User: The target is DrrA, the daunorubicin resistance ATP-binding protein from Streptococcus, or possibly one domain of it. The site is a mostly helical surface bordered by loops, and the binder is an antibody Fv.

Target sequence: MKTLSFELLPGQSHLVSHYEGLPDMTIDRQGNSLNIEFDSSCYQSADIIKQTLSDFEIRDLKMMDTDIEDIIRRFYRKEL

Starting design: VH: DVQLQESGPGLVKPSQSLSLTCSVTGYSDAYYLHINWIRQFPGNKLEWMGYIGFPDKTDYNPSLKNRVSITRDTSKNQFFLKLNSVTAEDTARYYCTRLRASILYWGQGTLVTVSA VL: DIVMTQSQKFMSTSVGDRVSITCKASQNIDEHLAWYQQKPGQSPKLLIYSASSRYTGVPDRFTGSGSGTDFTLTINNMKSEDLADYFCQQLKSTRLTFGAGTKLELK

Co-folded model of the target and the binder:
Amino acid sequence: MKTLSFELLPGQSHLVSHYEGLPDMTIDRQGNSLNIEFDSSCYQSADIIKQTLSDFEIRDLKMMDTDIEDIIRRFYRKEL
Amino acid sequence: DVQLQESGPGLVKPSQSLSLTCSVTGYSDAYYLHINWIRQFPGNKLEWMGYIGFPDKTDYNPSLKNRVSITRDTSKNQFFLKLNSVTAEDTARYYCTRLRASILYWGQGTLVTVSA
Amino acid sequence: DIVMTQSQKFMSTSVGDRVSITCKASQNIDEHLAWYQQKPGQSPKLLIYSASSRYTGVPDRFTGSGSGTDFTLTINNMKSEDLADYFCQQLKSTRLTFGAGTKLELK
């Protein structure tokens, strides 16, 4: 699982429903923050980036590997 | 910037299918565009017909009762509208539109007349 | 479906007047509303997006206001070139819907 985080420029409509119903993808929008978690075996991050840039004006983006970060966090907790 | 141009036959007989093409220029990768088809009847009423977007997600106006399909050929930067079983009530100006950042960008529109 | 209602089909006006055109949504659409101007033989021209944001090149005599369900397009100091049809359109849903339009006419 990977997560793409976009910072949108303000004043844009709520269009996340274009992604709704797509398999292996979870979308969360909080104000101007758009977060897309997806199965990287089903989607290429480049496609999601290009689609989001086609739909929105953005200020910035970040990508994270959710599974690796989650695994490291679980391991660290168990050793405490 | 992105330019949208509708084309197709201006006259269609009742009970046949209406087929239109939207050609996209001024940008390189139509695969990522969110395209809506909208028609305007005599008397100026506007009706949304449907859309196509990433990765091939479509949605259609339920009032069209499965008569409508929207497809694309991204290698040609083209989008297609098909409307089956037309009647004179389908006479309208048909627009291809792109949605981005809360703004709908319109093509020139093409007039289609359905007449015997 | 989100129904967009423009209760006045026609409005009579004079050059120099302040004109207000209303649009009502059947449910809350927040600020996700656009206003268009259309003249005979032309495609709709965007005036206002996000309820109150003026599109590039649109004169400042056009103002949009409202949120939720009640929206207004105001034309201050009406000019002869402003005689046209005016439509509202919601962008809350991907299933786009439009008002029936309001035609401005000279008295």
């Amino acid at each position: 699982m990977k997560t793409l985080s976009f910072e949108l420029l303000p004043g844009q409509s709520h269009l996340v429903s274009h992604y709704e119903g797509l398999p292996d993808m979870t979308i969360d929008r909080q104000g101007n923050s758009l977060n897309i978690e997806f199965d990287s075996s089903c989607y290429q991050s480049a496609d999601i980036i290009k689609q989001t840039l086609s739909d929105f004006e953005i200020r910035d983006l970040k990508m994270m590997d959710t599974d690796i970060e989650d695994i490291i966090r679980r391991f660290y907790r168990k050793e405490l | 910037d992105v330019q949208l141009q509708e084309s197709g036959p201006g006259l269609v007989k009742p009970s046949q299918s209406l087929s239109l093409t939207c050609s996209v220029t001024g940008y390189s990768d139509a695969y990522y565009l969110h395209i809506n088809w909208i028609r305007q009847f005599p008397g100026n009423k506007l009706e949304w017909m449907g859309y196509i977007g990433f990765p091939d997600k479509t949605d259609y106006n339920p009032s069209l009762k499965n008569r409508v399909s929207i497809t694309r050929d991204t290698s040609k930067n083209q989008f297609f509208l098909k409307l089956n079983s037309v009647t004179a009530e389908d006479t309208a100006r048909y627009y291809c539109t792109r949605l981005r950042a809360s703004i709908l960008y319109w093509g020139q529109g093409t007039l289609v007349t359905v007449s015997a | 479906d989100i129904v967009m209602t423009q209760s006045q089909k026609f409005m009579s006006t004079s050059v120099g007047d302040r004109v207000s055109i209303t649009c009502k949504a059947s449910q809350n659409i927040d600020e996700h509303l656009a206003w268009y101007q259309q003249k005979p033989g032309q495609s709709p021209k965007l005036l206002i997006y996000s309820a109150s944001s003026r599109y590039t090149g649109v004169p400042d005599r056009f103002t949009g206001s409202g949120s939720g369900t009640d929206f207004t397009l105001t034309i201050n100091n009406m000019k002869s070139e402003d005689l046209a049809d005016y439509f509202c359109q919601q962008l809350k849903s991907t299933r786009l819907t439009f008002g029936a339009g309001t035609k401005l006419e000279l008295k």

Expert: Every structure and binding outcome here is computed; nothing is measured. Binder residues are marked HC for heavy chain or LC for light chain, and unmarked residues belong to the target. Numbering runs sequentially along each chain rather than by an antibody scheme. Each round edits the template, meaning the best design so far.

User: Were the binder to carry phenylalanine in place of HC Leu33 and asparagine in place of LC Leu91, how would it fare? The first leucine grazes Ser54, the second Ser13, His14 and Leu15.

Expert: Likely better than the start, so both edits enter the template. HC Phe33 still only grazes Ser54, while LC Asn91 gains a backbone hydrogen bond to His14. That bond may help, though the two edits cannot be separated.

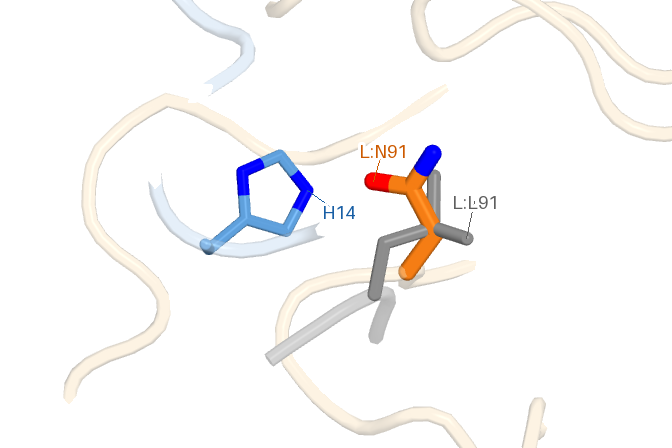
Asparagine in place of LC Leu91 near His14, with the old side chain gray, the new one orange and the target blue. Only one of the repeated predictions is pictured each time, with dashes for its possible hydrogen bonds; the discussion ignores those that don't recur across predictions.

User: After leucine in place of HC Phe54 and asparagine in place of HC Arg100, how well does it bind? The CDR-H2 phenylalanine lies against Leu22, Met25, Tyr43 and Gln51. The CDR-H3 arginine hydrogen-bonds to the backbones of Leu53, Ser54 and Phe56 and forms a salt bridge with Glu57.

Expert: Probably far less well than before. No reliable pose emerges. Asparagine lacks arginine's reach and charge, and leucine lacks the broad ring, so two anchors may weaken together.

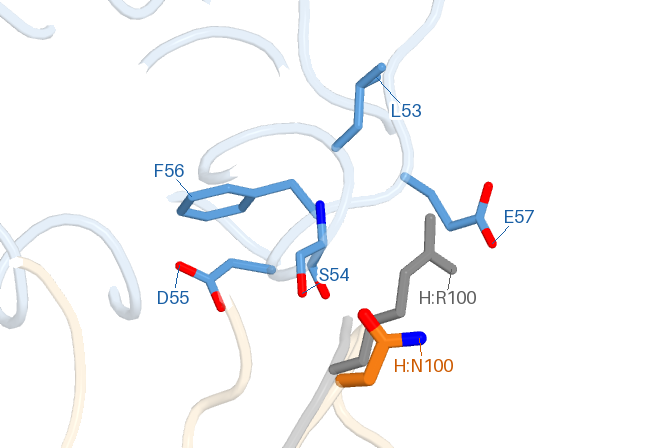
Asparagine in place of HC Arg100, overlaid on the earlier pose beside Leu53 through Glu57.

User: Take leucine in place of HC Phe54 again, with asparagine in place of HC Arg98 and serine in place of LC Asn91. The latter two currently hydrogen-bond to Ser54 and His14, respectively. The consequence?

Expert: Decline, predicted to be large. The binder has no convincing placement, and disturbing any of these contacts could be responsible.

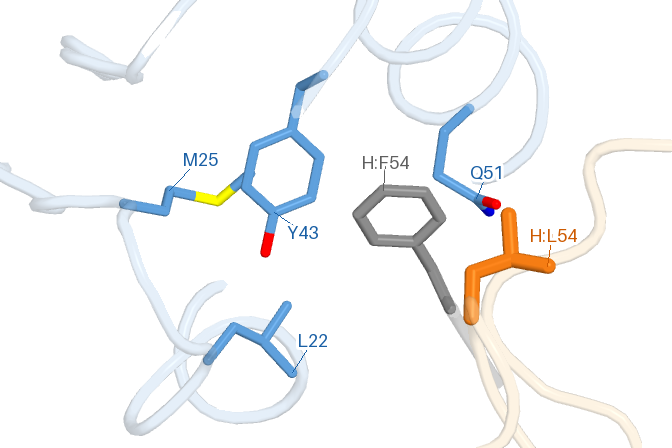
Leucine in place of HC Phe54, overlaid on the earlier pose among Leu22, Met25, Tyr43 and Gln51.

User: In which direction do arginine in place of HC Ala101 and glutamine in place of LC Thr94 push binding? The alanine touches Glu57 and bonds backbone to backbone with Asp55; the threonine touches His18.

Expert: Sharply downward in the prediction, with no dependable pose. Nearby acids might seem to invite arginine, but such close backbones may leave it little room.

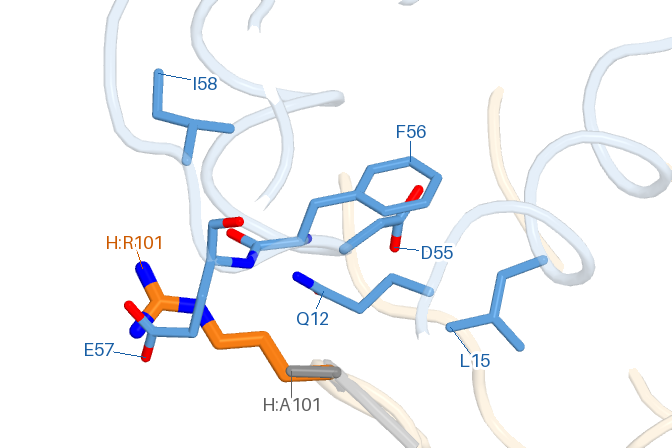
Arginine in place of HC Ala101, overlaid on the earlier pose near Gln12, Asp55 and Glu57.

User: How would it fare with serine in place of both HC Tyr32 and LC Thr94? The CDR-H1 tyrosine hydrogen-bonds to Asp47 and rests against Lys50 and Gln51.

Expert: Likely worse than the template. HC Ser32 keeps the backbone bonds to Gln51 and Ser54 and adds a side-chain bond to Ser54. LC Ser94 bonds to Ser17 and HC Asp29 pairs with Lys50, while HC Lys57 loses its bond to His18. The new polar contacts apparently fail to repay the lost packing.

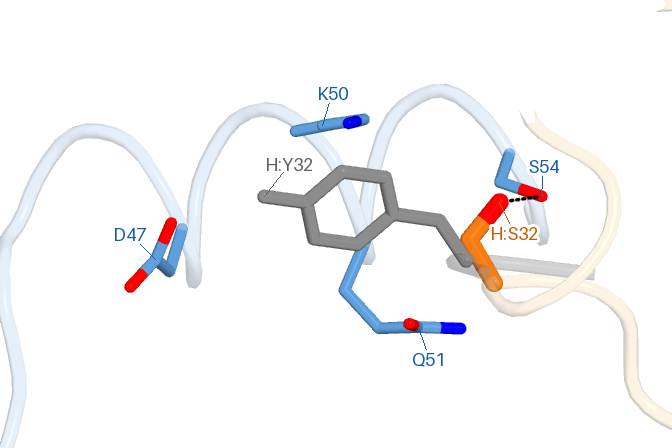
Serine in place of HC Tyr32, beside Asp47, Lys50, Gln51 and Ser54.

User: After valine in place of that same HC Tyr32 and leucine in place of LC Asn91, the His14 partner, how well does it bind?

Expert: Probably about as well as before, so the template stays. HC Val32 sits against Lys50 and Ser54, and HC Asp29 again pairs with Lys50, but LC Leu91 only brushes His14 and HC Lys57 loses its bond to Ser17. Gains and losses may cancel.

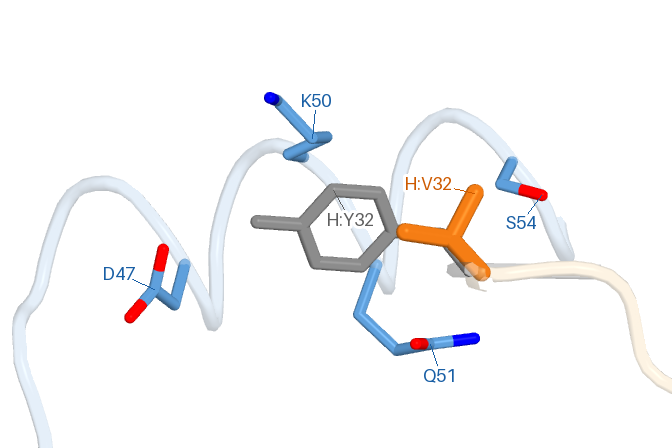
Valine in place of HC Tyr32, beside Asp47, Lys50, Gln51 and Ser54.

User: Give me a verdict on threonine in place of HC His34, which touches and hydrogen-bonds to His18, plus aspartate in place of LC Asn91.

Expert: Decline, as modelled. HC Thr34 still touches His18 but bonds to Asp55 instead, LC Asp91 merely skims Ser13 and His14, and HC Lys57 loses its His18 bond. A looser hold on both target histidines may be the cause.

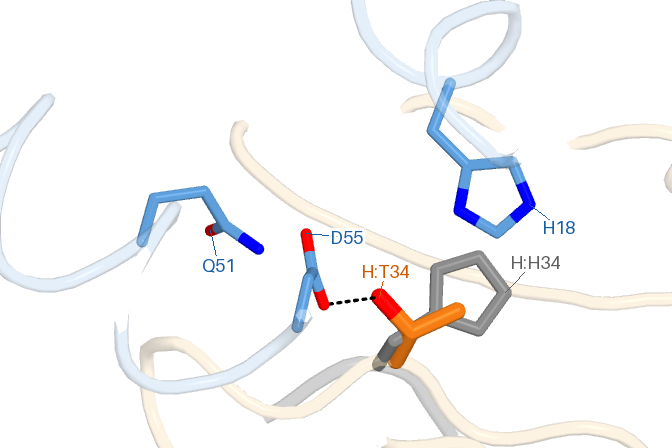
Threonine in place of HC His34, near His18, Gln51 and Asp55.

User: Which way does binding move with valine in place of HC Leu99 and histidine in place of HC Ala101? The leucine lightly touches Leu15, His18 and Asp55; the alanine adjoins Asp55 and Glu57.

Expert: Steeply downward, the prediction says, and the pose is uncertain. Histidine may crowd the target, or branched valine may distort CDR-H3.

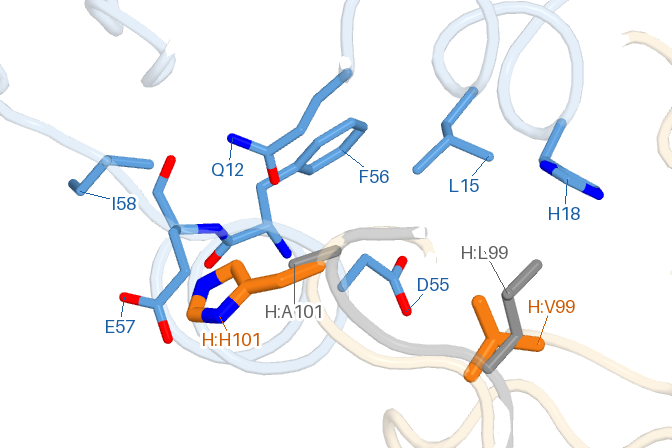
Histidine in place of HC Ala101 and valine in place of HC Leu99, overlaid on the earlier pose near Leu15, His18, Asp55 and Glu57.

User: Suppose it carries glycine in place of HC Phe33, tryptophan in place of HC Tyr51 and proline in place of HC Arg98. The tyrosine leans on His18, and the others meet Ser54. How would it fare?

Expert: Likely far worse than the template, without a trustworthy pose. Glycine loosens a backbone and proline restricts it, so the loops may change shape; tryptophan could also crowd His18.

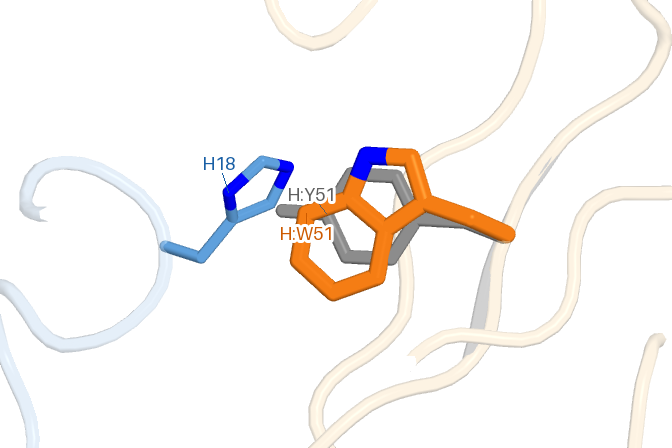
Tryptophan in place of HC Tyr51, overlaid on the earlier pose beside His18.

User: After leucine in place of HC Phe54, in the patch around Leu22, and glutamate in place of the lightly engaged HC Leu99, how well does it bind?

Expert: Probably far less well than before. HC Glu99 bonds to His14 and touches Leu15, but HC Leu54 keeps only Gln51, losing Leu22, Met25 and Tyr43. Vacating that hydrophobic patch is a plausible cost, as is partly burying a charge.

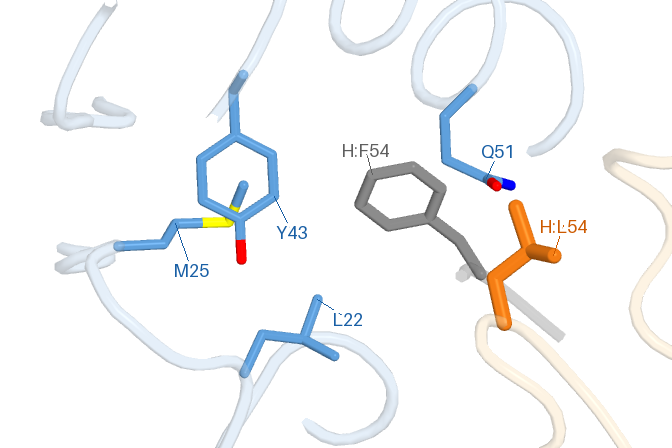
Leucine in place of HC Phe54, with Leu22, Met25, Tyr43 and Gln51.

User: Next come aspartate in place of HC His34, threonine in place of HC Lys57 and aspartate in place of LC His32. The histidines bond to His18 and His14, respectively, and the lysine to the backbones of Ser17, His18 and Glu20. One word?

Expert: Decline, and a large one by prediction. No clear pose forms. Threonine is probably too short to reach those backbone carbonyls, and the added acids may suit this site poorly.

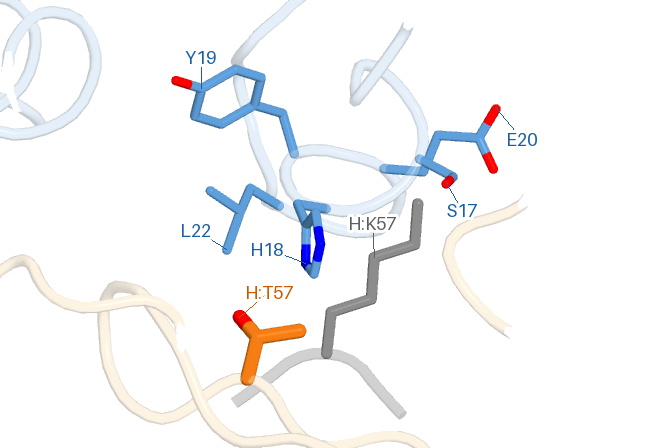
Threonine in place of HC Lys57, near Ser17, His18 and Glu20.

User: Where do tyrosine in place of HC Asp29 and isoleucine in place of HC Arg98 push binding? The aspartate has no steady contact in the template, and the arginine bonds to Ser54.

Expert: Far downward, as computed, with the placement unresolved. Isoleucine's side chain cannot hydrogen-bond to Ser54, which may matter, though the tyrosine could contribute.

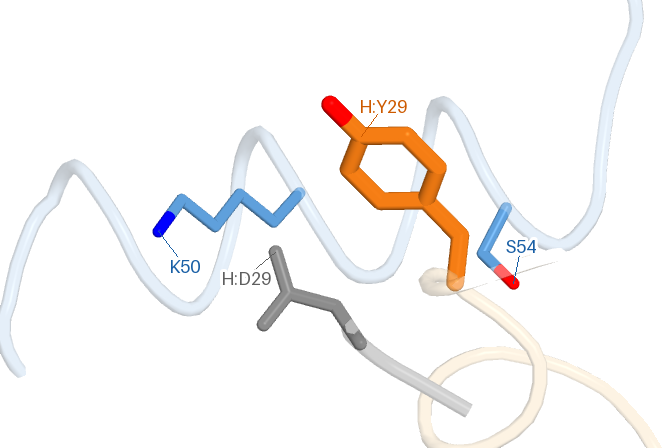
Tyrosine in place of HC Asp29, overlaid on the earlier pose near Lys50 and Ser54.

User: How would it fare with histidine in place of HC Tyr32, alanine in place of HC Pro55 and aspartate in place of LC Asn91? The tyrosine covers Asp47, Lys50 and Gln51, the proline touches Leu22, and the asparagine bonds to His14.

Expert: Likely far better, and all three edits join the template. HC His32 gives up Asp47 but keeps Lys50 and Gln51, HC Ala55 keeps Leu22, and LC Asp91 holds His14 through both backbone and side chain. The added bond may help, but the same aspartate lacks it alongside HC Thr34, so context seems to matter and no edit earns sole credit.

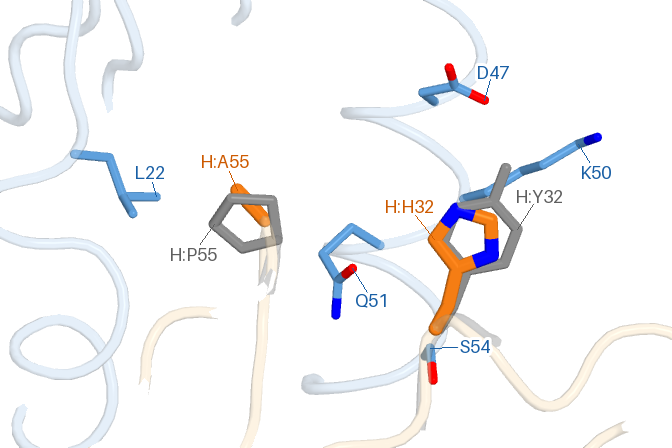
Histidine in place of HC Tyr32 and alanine in place of HC Pro55, with Leu22, Asp47, Lys50 and Gln51.

User: After asparagine in place of HC Ala101, still beside Asp55 and Glu57, and serine in place of LC Thr94, now against Ser17 and His18, how well does it bind?

Expert: Probably far less well than the new template. There is no firm pose to inspect. A larger residue at HC position 101 may again fit badly, though losing threonine's methyl group could also hurt.

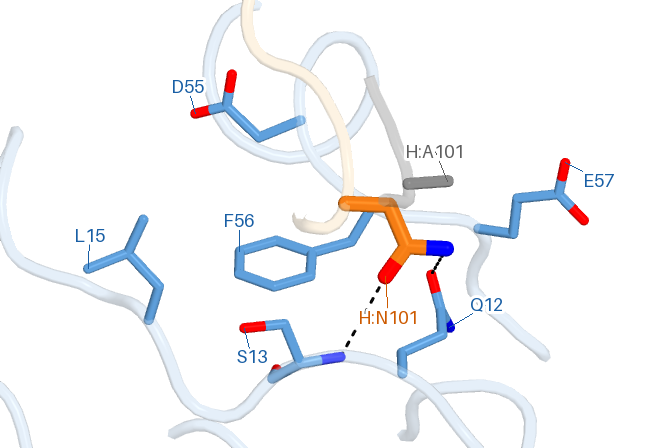
Asparagine in place of HC Ala101, near Gln12, Asp55 and Glu57.

User: What follows from lysine in place of HC Ser102 and isoleucine in place of LC Lys92? The serine bonds to the backbone of Gly11, and LC Lys92 just reaches His14.

Expert: Decline, expected to be severe. With no credible pose, contacts cannot explain it, but a long lysine may not fit where serine does.

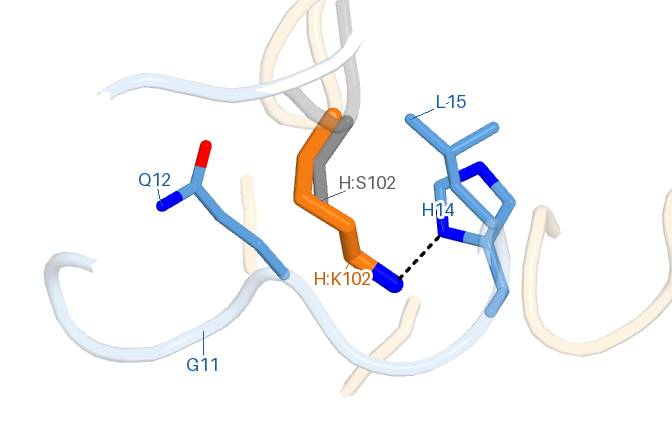
Lysine in place of HC Ser102, near Gly11, Gln12, His14 and Leu15.

User: In which direction do threonine in place of HC Asp29, still without a steady partner, and histidine in place of HC Tyr51, against His18, push binding?

Expert: Downward, by prediction. HC Thr29 stays unengaged and HC His51 hardly meets His18. HC Lys57 loses its bonds to Ser17 and His18, while HC His32 trades a Ser54 bond for one to Gln51. The smaller ring may support CDR-H2 less well against the target.

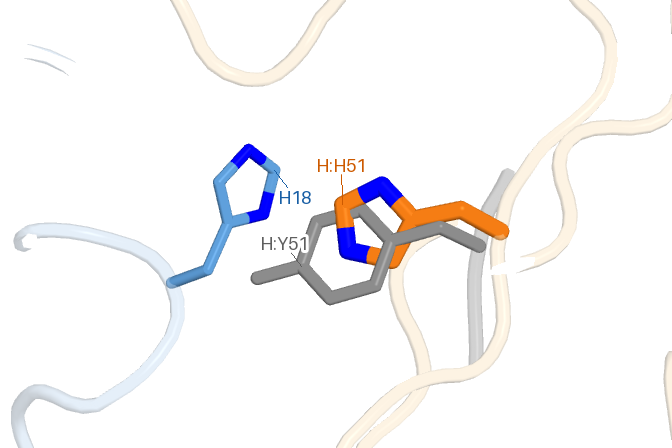
Histidine in place of HC Tyr51, beside His18.

User: Were it to carry leucine in place of HC His32, which lies on Lys50 and Gln51, and isoleucine in place of HC His34, which now simply touches His18, how would it fare?

Expert: Likely better, so the template takes both. HC Leu32 extends its packing to Ser54, HC Ile34 spans His18 and Asp55, and HC Asp29 settles against Lys50. HC Arg98 loses its bond to the Ser54 side chain. Closer nonpolar packing plausibly outweighs that loss.

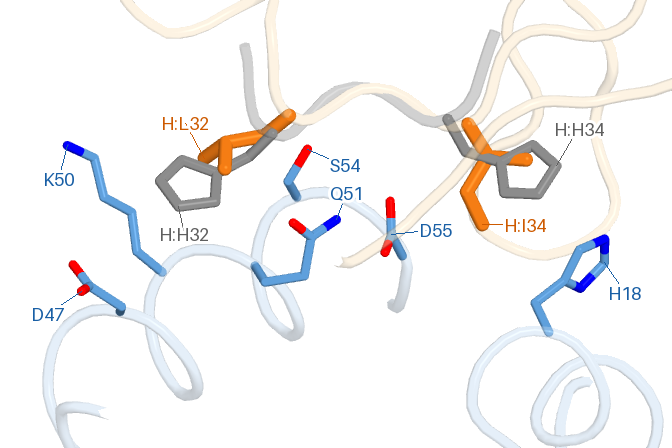
Leucine in place of HC His32 and isoleucine in place of HC His34, with His18, Lys50, Gln51, Ser54 and Asp55.

User: After serine in place of HC Tyr51, on His18, and glycine in place of HC Ala101, now touching Gln12 and Glu57, how well does it bind?

Expert: Probably less well than before. HC Ser51 scarcely reaches His18, although HC Leu99 now contacts it. HC Gly101 keeps the Asp55 bond but loses alanine's packing, and HC Arg100 no longer rests against Glu57. Both smaller residues may leave gaps.

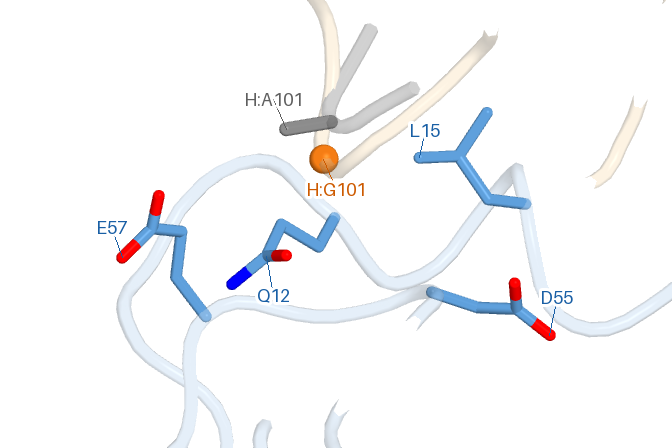
Glycine in place of HC Ala101, near Gln12, Leu15, Asp55 and Glu57.

User: Which design comes out best overall?

Expert: The template from round seventeen, predicted to bind far better than the start, with a confidently modelled interface. It carries HC Leu32, HC Phe33, HC Ile34, HC Ala55 and LC Asp91.

Final design: VH: DVQLQESGPGLVKPSQSLSLTCSVTGYSDAYLFIINWIRQFPGNKLEWMGYIGFADKTDYNPSLKNRVSITRDTSKNQFFLKLNSVTAEDTARYYCTRLRASILYWGQGTLVTVSA VL: DIVMTQSQKFMSTSVGDRVSITCKASQNIDEHLAWYQQKPGQSPKLLIYSASSRYTGVPDRFTGSGSGTDFTLTINNMKSEDLADYFCQQDKSTRLTFGAGTKLELK

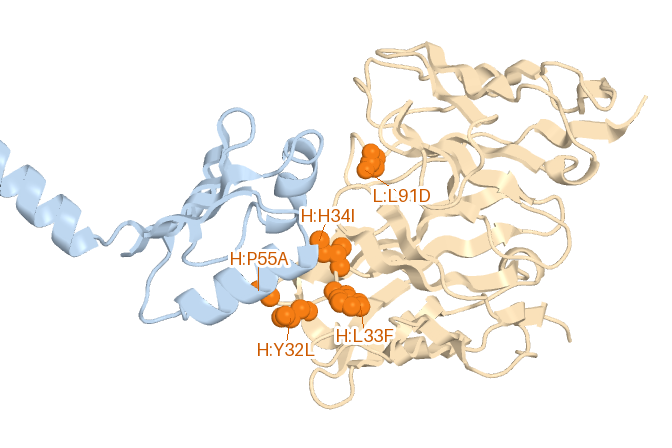
The whole final complex, with the target pale blue, the binder pale orange and side chains that differ from the start as orange spheres.

User: What does this target want from a binder?

Expert: The edits come in groups, so these preferences are inferences. The predictions favor an aromatic HC Phe54 in the patch formed by Leu22, Met25 and Tyr43. They favor long, positive side chains that reach target backbone: HC Lys57 at Ser17, His18 and Glu20, HC Arg98 at Ser54, and HC Arg100 at Leu53, Ser54 and Phe56, with its salt bridge to Glu57.

Around those anchors, they favor leucine at HC 32 against Lys50 and Gln51, isoleucine at HC 34 and tyrosine at HC 51 against His18, and aspartate at LC 91 where it can hydrogen-bond to His14. HC Ala101, HC Ser102 and LC Thr94 appear best kept. The predictions argue against shortening the basic anchors, shrinking the CDR-H2 aromatics, or adding bulk where CDR-H3 runs close to the target's backbone.